Engineer: The target is the C-terminal nickel-binding domain of a NikR-type transcription factor from the TACK group.

Target sequence: MHNCILKVYLDDEKVLKSIFEALNPDNCILPDNMSISSFINGNCLIIIINCKERIGSLLNTIDELIASINVGIESIKISQQTYK

Starting binder: QLEEENPDEEVLVELSFEDDNGRRSARLTLRDNGGFRIVIEATTDDDDDFDEIYKWLQKLAELYAKLAAAAQ

This is the structural model for those sequences.
């Protein structure tokens, strides 16, 4: 049984919601015996992953989540810089 | 240009380990100067699985540190 908690902290709640929505079901092709739940608490996006089987499957899922989060953050940074 | 102070420009990568009566946890904290922080905390009760978690977190920390250095 393996458990992972991934926390992403950002000051901007709208940015967090955009990332949360981007991580939604399109990224949820899960192996058997793996579950993902996510929610926002204040300025923190919390992702909880439970896996009963191979640790490698857990690590791959986390790797994909981190990549998606980075893409979301970069997209928002580009949008913000054009209005100053 | 050095007139702009960027004391938060440092990327902080911390890897720590904790053992709590047979339950082992590894935590990796990644901080970017863009104002976000990612914390990964993984817990297992199996020594072999913990070795995989720790090695994976070390690899991720090394990759992130290299990217931060290249971004200068």
């Amino acid at each position: 049984m393996h458990n992972c908690i991934l926390k992403v902290y950002l000051d901007d709640e709208k940015v967090l919601k955009s990332i949360f929505e981007a991580l939604n079901p399109d990224n949820c092709i899960l192996p058997d015996n793996m579950s993902i739940s996510s929610f926002i608490n204040g300025n923190c996006l919390i992702i909880i992953i439970n896996c009963k089987e191979r640790i490698g499957s857990l690590l791959n899922t986390i790797d994909e989540l981190i990549a998606s989060i980075n893409v979301g953050i970069e997209s928002i940074k580009i949008s913000q810089q054009t209005y100053k | 240009q050095l007139e702009e102070e960027n004391p938060d420009e440092e990327v902080l990568v911390e890897l720590s380990f904790e053992d709590d009566n047979g339950r082992r946890s590894a935590r990796l904290t990644l901080r970017d100067n863009g104002g976000f922080r990612i914390v990964i905390e993984a817990t297992t009760d199996d020594d072999d699985d913990f070795d995989e978690i720790y090695k994976w977190l070390q690899k991720l920390a090394e990759l992130y540190a290299k990217l931060a250095a290249a971004a200068q």

Analyst: Nothing here is measured; every structure and every effect on binding is a model's prediction.

Engineer: I'm thinking about T29I/T43S for the binder. Worth it?

Analyst: Probably not; binding is predicted to fall. Binder T43 pairs its strand backbone with target N3, while T29, on another strand, has no lasting contact. The mutant cannot be placed reliably, so the cause is unclear. The start remains the running best.

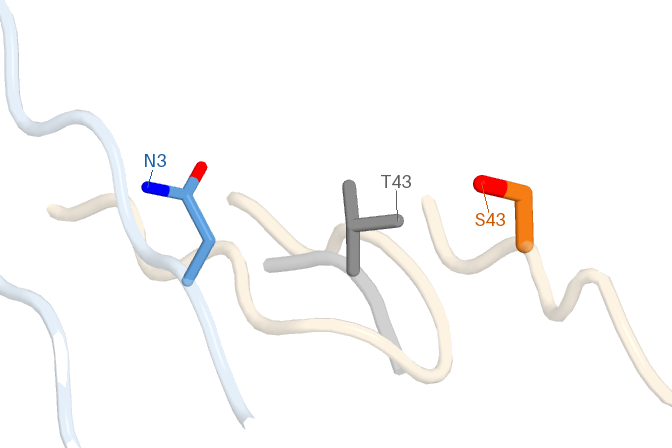
T43S near target N3, overlaid on the earlier pose, with the old side chain gray, the new orange and the target blue. Dashes in these pictures mark polar contacts in a single prediction; a bond that most other predictions lack is treated as absent in the text.

Engineer: How would I38M/V39L/I53P change the interaction?

Analyst: It is predicted to weaken greatly. Binder strand residues I38 and V39 rest against target V8 and Y9, and helical I53 meets target I55. No dependable complex emerges. Proline disrupts helices, making I53P a suspect, though it isn't isolated.

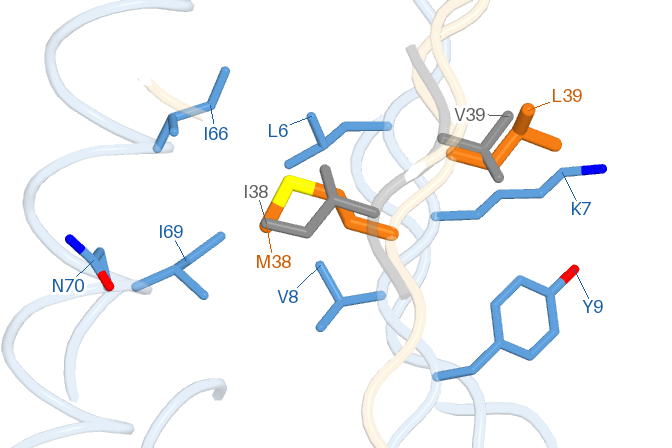
I38M/V39L beside target K7, V8 and Y9.

Engineer: Characterise the outcome of R37S/I40M.

Analyst: Severely impaired binding is predicted. Binder R37 pairs with target Y9 through the backbone and also lies against it, while I40 meets target L6 and I66. Serine may offer too little surface, or methionine may fit poorly, but the mutant's placement is uncertain.

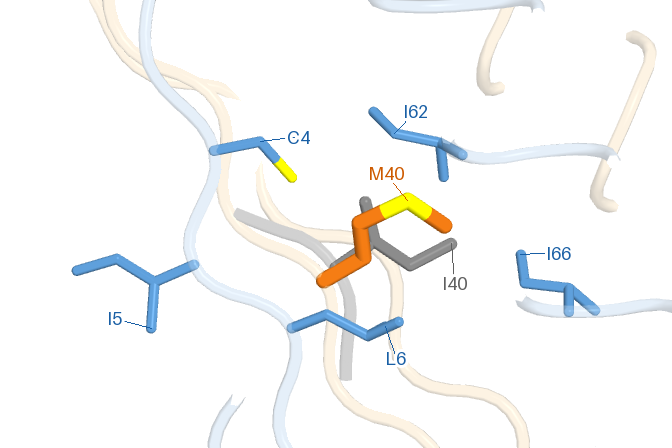
I40M among target L6, I62 and I66.

Engineer: Is G34K/T43S worth making?

Analyst: Probably, yes. A gain is predicted, making this the running best. Binder S43 keeps the backbone bond to target N3, and loop position 34 still has no stable contact. Elsewhere, binder R23 gains a hydrogen bond to the target's M1 backbone, so the benefit may be indirect.

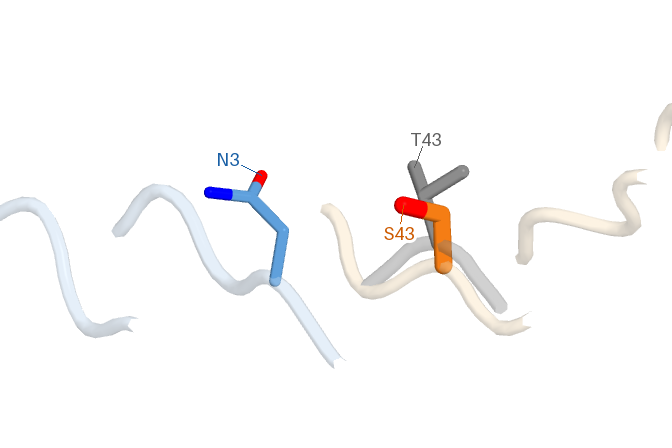
T43S beside target N3.

Engineer: What would S43A/D45R do to the interaction?

Analyst: It would weaken it, by prediction, so neither change stays. Binder A43 still pairs with target N3, but loop position 45 no longer grazes target M1. Binder R23 also loses its bond to M1, which may outweigh a new contact between binder L67 and target N70.

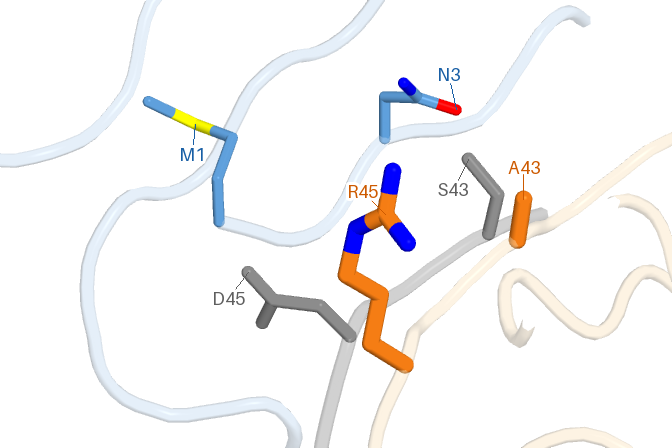
S43A/D45R near target M1 and N3.

Engineer: How would you characterise D49L/I53M?

Analyst: Essentially unchanged predicted binding, so the running best stands. Both binder helix positions still contact target I55, but leucine cannot make aspartate's hydrogen bond to target H2. Gains elsewhere, including a backbone bond from binder D45 to target M1, may offset the losses.

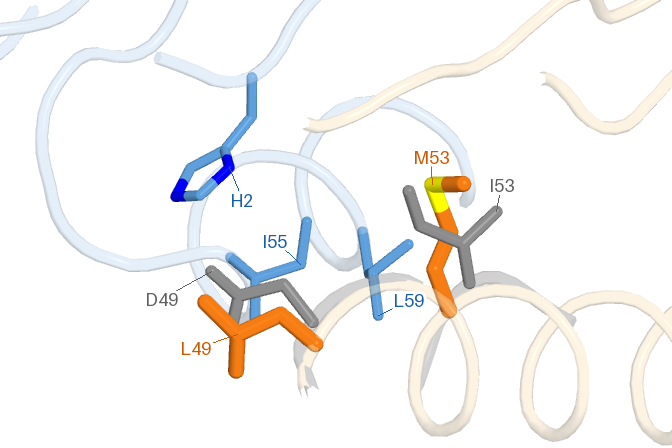
D49L/I53M beside target H2, I55 and L59.

Engineer: Would R23Q/F36D/I40F/D45V be worthwhile?

Analyst: Probably not; predicted binding falls steeply, with no trustworthy bound arrangement. Binder loop residue F36 normally nestles against target V8, L10 and I73, a greasy patch that should suit aspartate badly. The mutant also replaces the arginine bonded to target M1 and enlarges binder I40, so blame cannot be assigned.

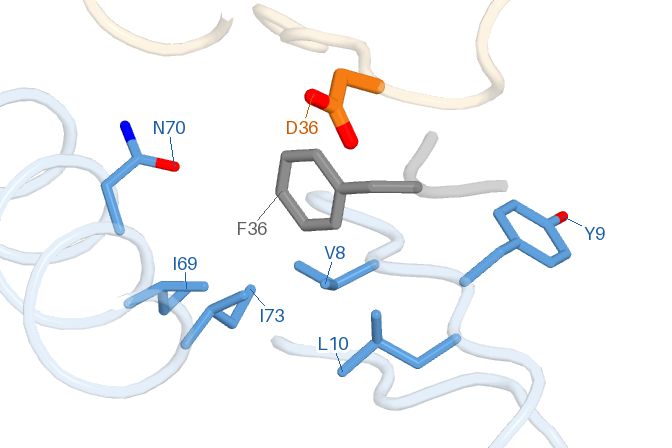
F36D overlaid on the earlier pose, near target V8, L10 and I73.

Engineer: How would A42I/L60K affect binding?

Analyst: It is expected to strengthen it, and both changes carry forward. Binder strand position 42 keeps its contact with target C4 and now reaches I62. On the binder helix, L60 only skims target I66, whereas K60 forms a salt bridge with target D63. Fuller hydrophobic packing, charge pairing or both could explain the gain.

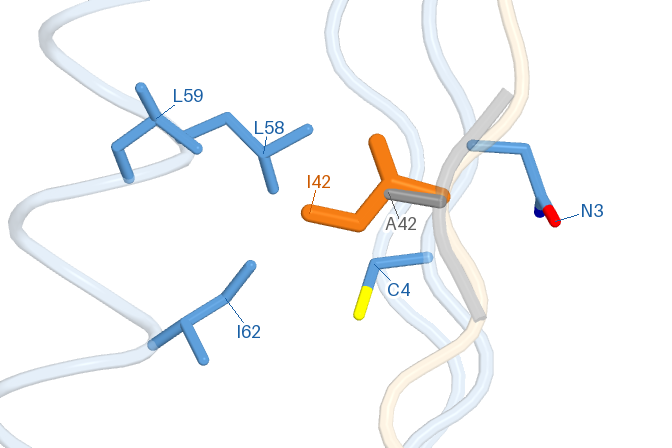
A42I among target C4, L58, L59 and I62.

Engineer: Characterise the effect of R31A/I38M/V39I/A65M.

Analyst: Improved binding is predicted, giving a new running best. Where binder I38 meets target V8, the longer, flexible methionine also reaches L6 and I66. Binder I39 keeps the backbone bond to target K7, and positions 31 and 65 make no lasting contact. M38 is a plausible but unproven contributor, even as binder F36 and I40 lose some packing.

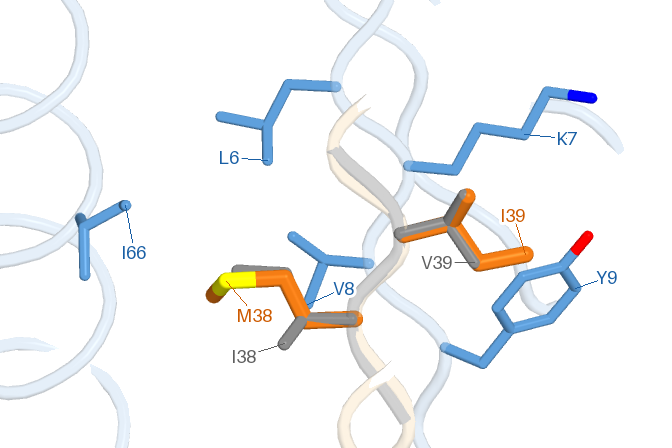
I38M/V39I beside target L6, K7, V8 and I66.

Engineer: I'm considering R37W/I39Y/I53W. Worth it?

Analyst: Probably not; a large drop is predicted. The aromatics add contacts: binder W37 with target K7 and C44, Y39 with K7, and W53 with L59. But binder R23 loses target M1, and binder D49 loses target H2. The bulk may pry that end of the interface loose.

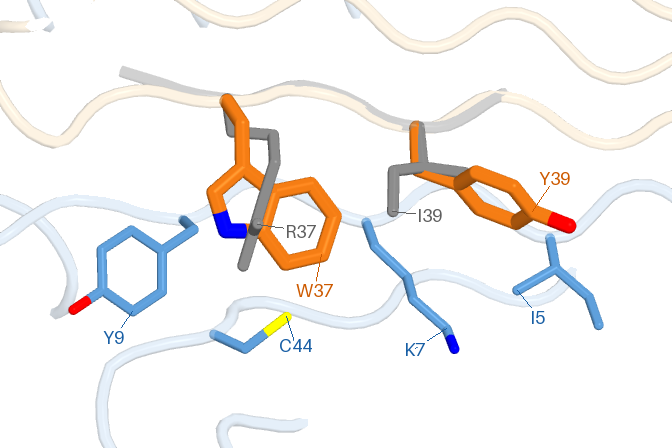
R37W/I39Y near target K7, Y9 and C44.

Engineer: How would I39Y/I40Y/T44Q/W56A alter the interaction?

Analyst: It would weaken sharply in the model. Binder W56 covers target L59, I62 and D63, a helical surface alanine could hardly span. Binder T44's hydrogen bond to target H2 is also at risk, and the tyrosines may crowd the strand. Without a reliable complex, these remain guesses.

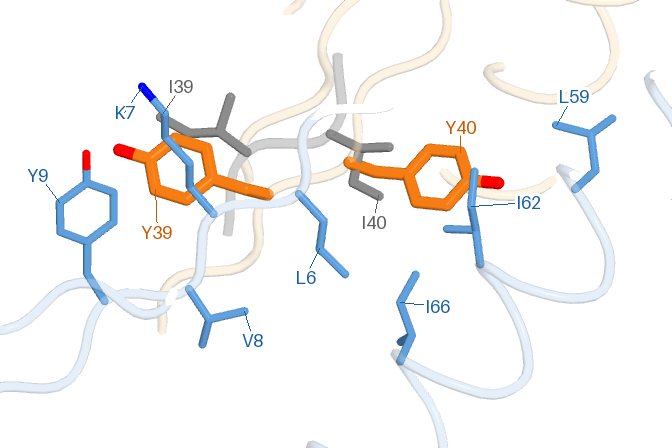
I39Y/I40Y overlaid on the earlier pose, near target L6, K7, I62 and I66.

Engineer: What is the outcome of I39V/D45Y/E52R/L57R?

Analyst: Impaired predicted binding, so the running best holds. Binder V39 retains its backbone pairing, helical R52 leans on target I55, and R57 has no stable contact. However, binder positions 45 and 23 both lose hydrogen bonds to the target's M1 backbone, perhaps costing more than the added packing returns.

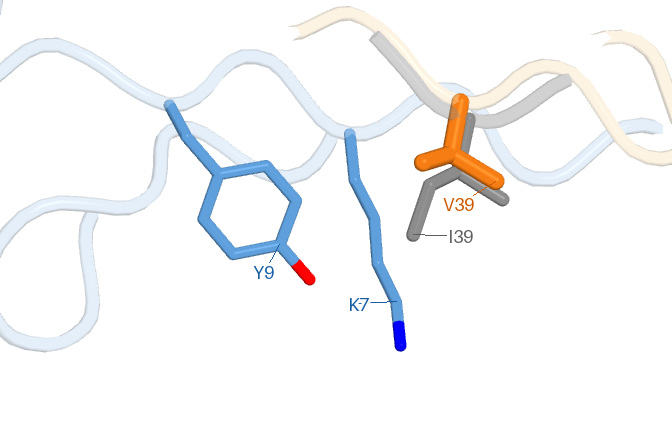
I39V beside target K7 and Y9.

Engineer: Is E41D/K60H worth a try?

Analyst: Not for binding; little change is expected, and it isn't kept. Binder position 41 bonds to target I5 through its backbone, which aspartate preserves. Binder H60 replaces the salt bridge to target D63 with a hydrogen bond, apparently an adequate substitute.

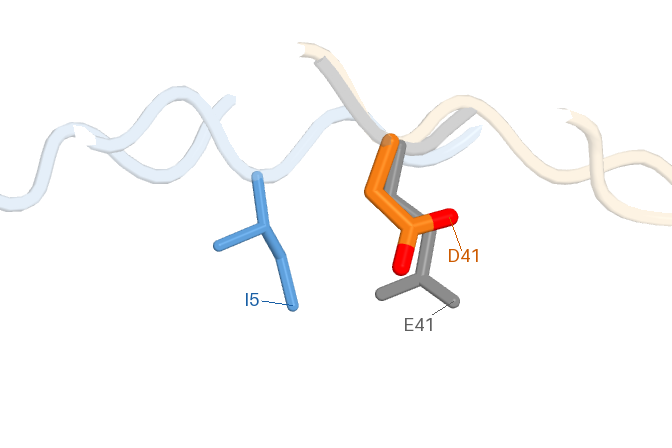
E41D beside target I5.

Engineer: How would G35A/I40K/I53M/K60E change things?

Analyst: Binding is predicted to weaken greatly. Binder A35 gains packing with target D11, and M53 with target L59. But K40 puts a charge against the target's hydrophobic L6 and I66, and E60 forfeits the salt bridge to the like-charged target D63. Either could hurt, as could binder D45 losing its bond to target M1.

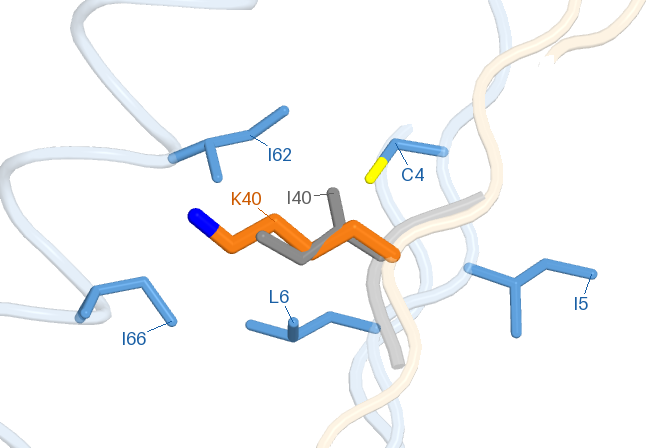
I40K among target L6, I62 and I66.

Engineer: Characterise the result of I42M/D45S.

Analyst: Predicted binding is about the same, so neither is adopted. Binder M42 adds target L58 and L59 to the existing C4 and I62 contacts, while S45 merely brushes target M1 instead of bonding to it. The effects may cancel, or both may be small.

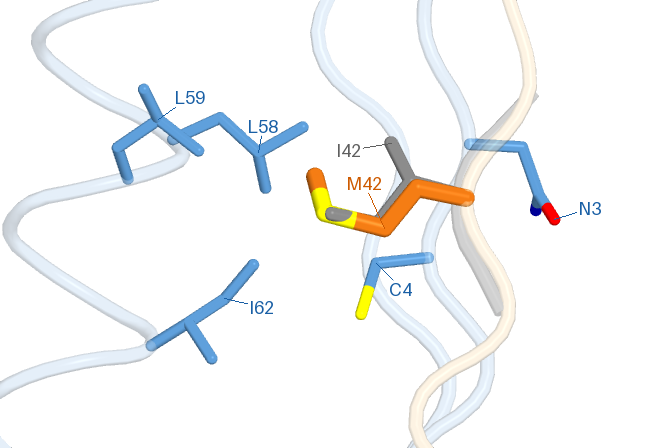
I42M among target C4, L58, L59 and I62.

Engineer: What about D20H/E52R/K66A? Worth it?

Analyst: Probably, yes. A gain is predicted, and it becomes the running best. Binder E52 only grazes target I55 and L59, whereas arginine's long side chain settles against I55. Binder positions 20 and 66 have no lasting contact before or after. E52R also appears in an earlier losing mutant, so its own contribution is uncertain.

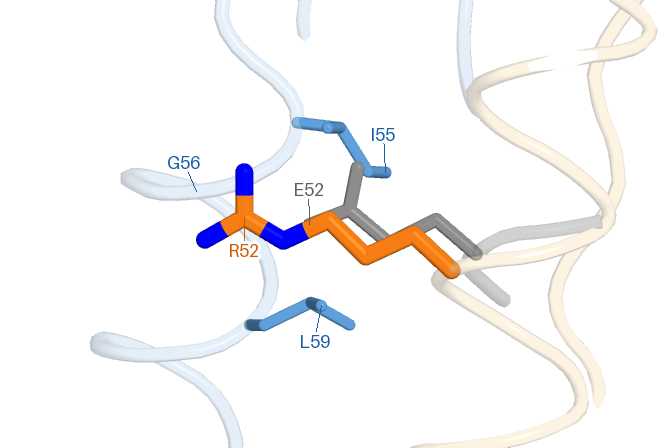
E52R near target I55, G56 and L59.

Engineer: Which design is best overall?

Analyst: That one, carrying D20H/R31A/G34K/I38M/V39I/A42I/T43S/E52R/L60K/A65M/K66A. It is predicted to bind far better than the start, with a confidently modelled interface.

Its sequence: QLEEENPDEEVLVELSFEDHNGRRSARLTLADNKGFRMIIEISTDDDDDFDRIYKWLQKKAELYMALAAAAQ

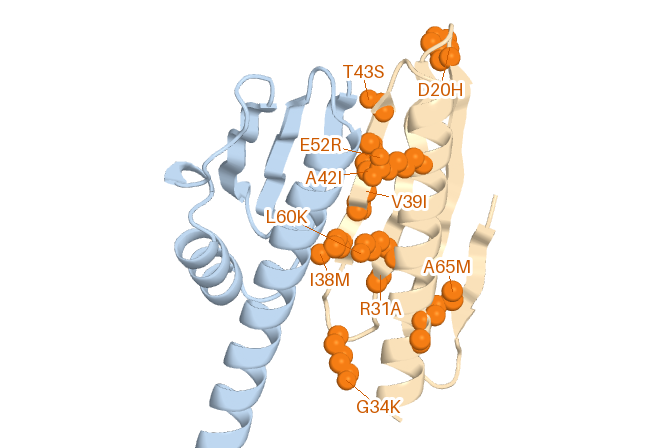
The whole final complex, with the target pale blue, the binder pale orange and side chains that differ from the start as orange spheres.

Engineer: So what does this target want from a binder?

Analyst: The predictions favor a strand that pairs with the target's own, joining the backbones of binder positions 37, 39, 41 and 43 to target Y9, K7, I5 and N3. Conservative swaps at 39, 41 and 43 can preserve that pairing. Alongside it they favor hydrophobic side chains: binder F36 against target L10 and I73, M38 against L6, V8 and I66, and isoleucine or methionine at 42 against C4 and I62.

On the binder helix, they favor W56 across target L59 and I62, nonpolar surface from R52 and I53 against target I55, and a partner for target D63 at 60, either lysine or histidine. At the target's N-terminus, binder R23 and D45 hydrogen-bond to M1, and T44 and D49 to H2. Losing the R23 bond repeatedly accompanies weaker predicted binding, while D45 and D49 appear more replaceable.

They disfavor proline in the helix, charge at 36, an acid at 60, alanine at 56 and several added aromatics at once. Every mutant replacing binder I40 fares far worse, so isoleucine is the cautious choice there. Since all changes come in groups, each preference for a single position remains an inference.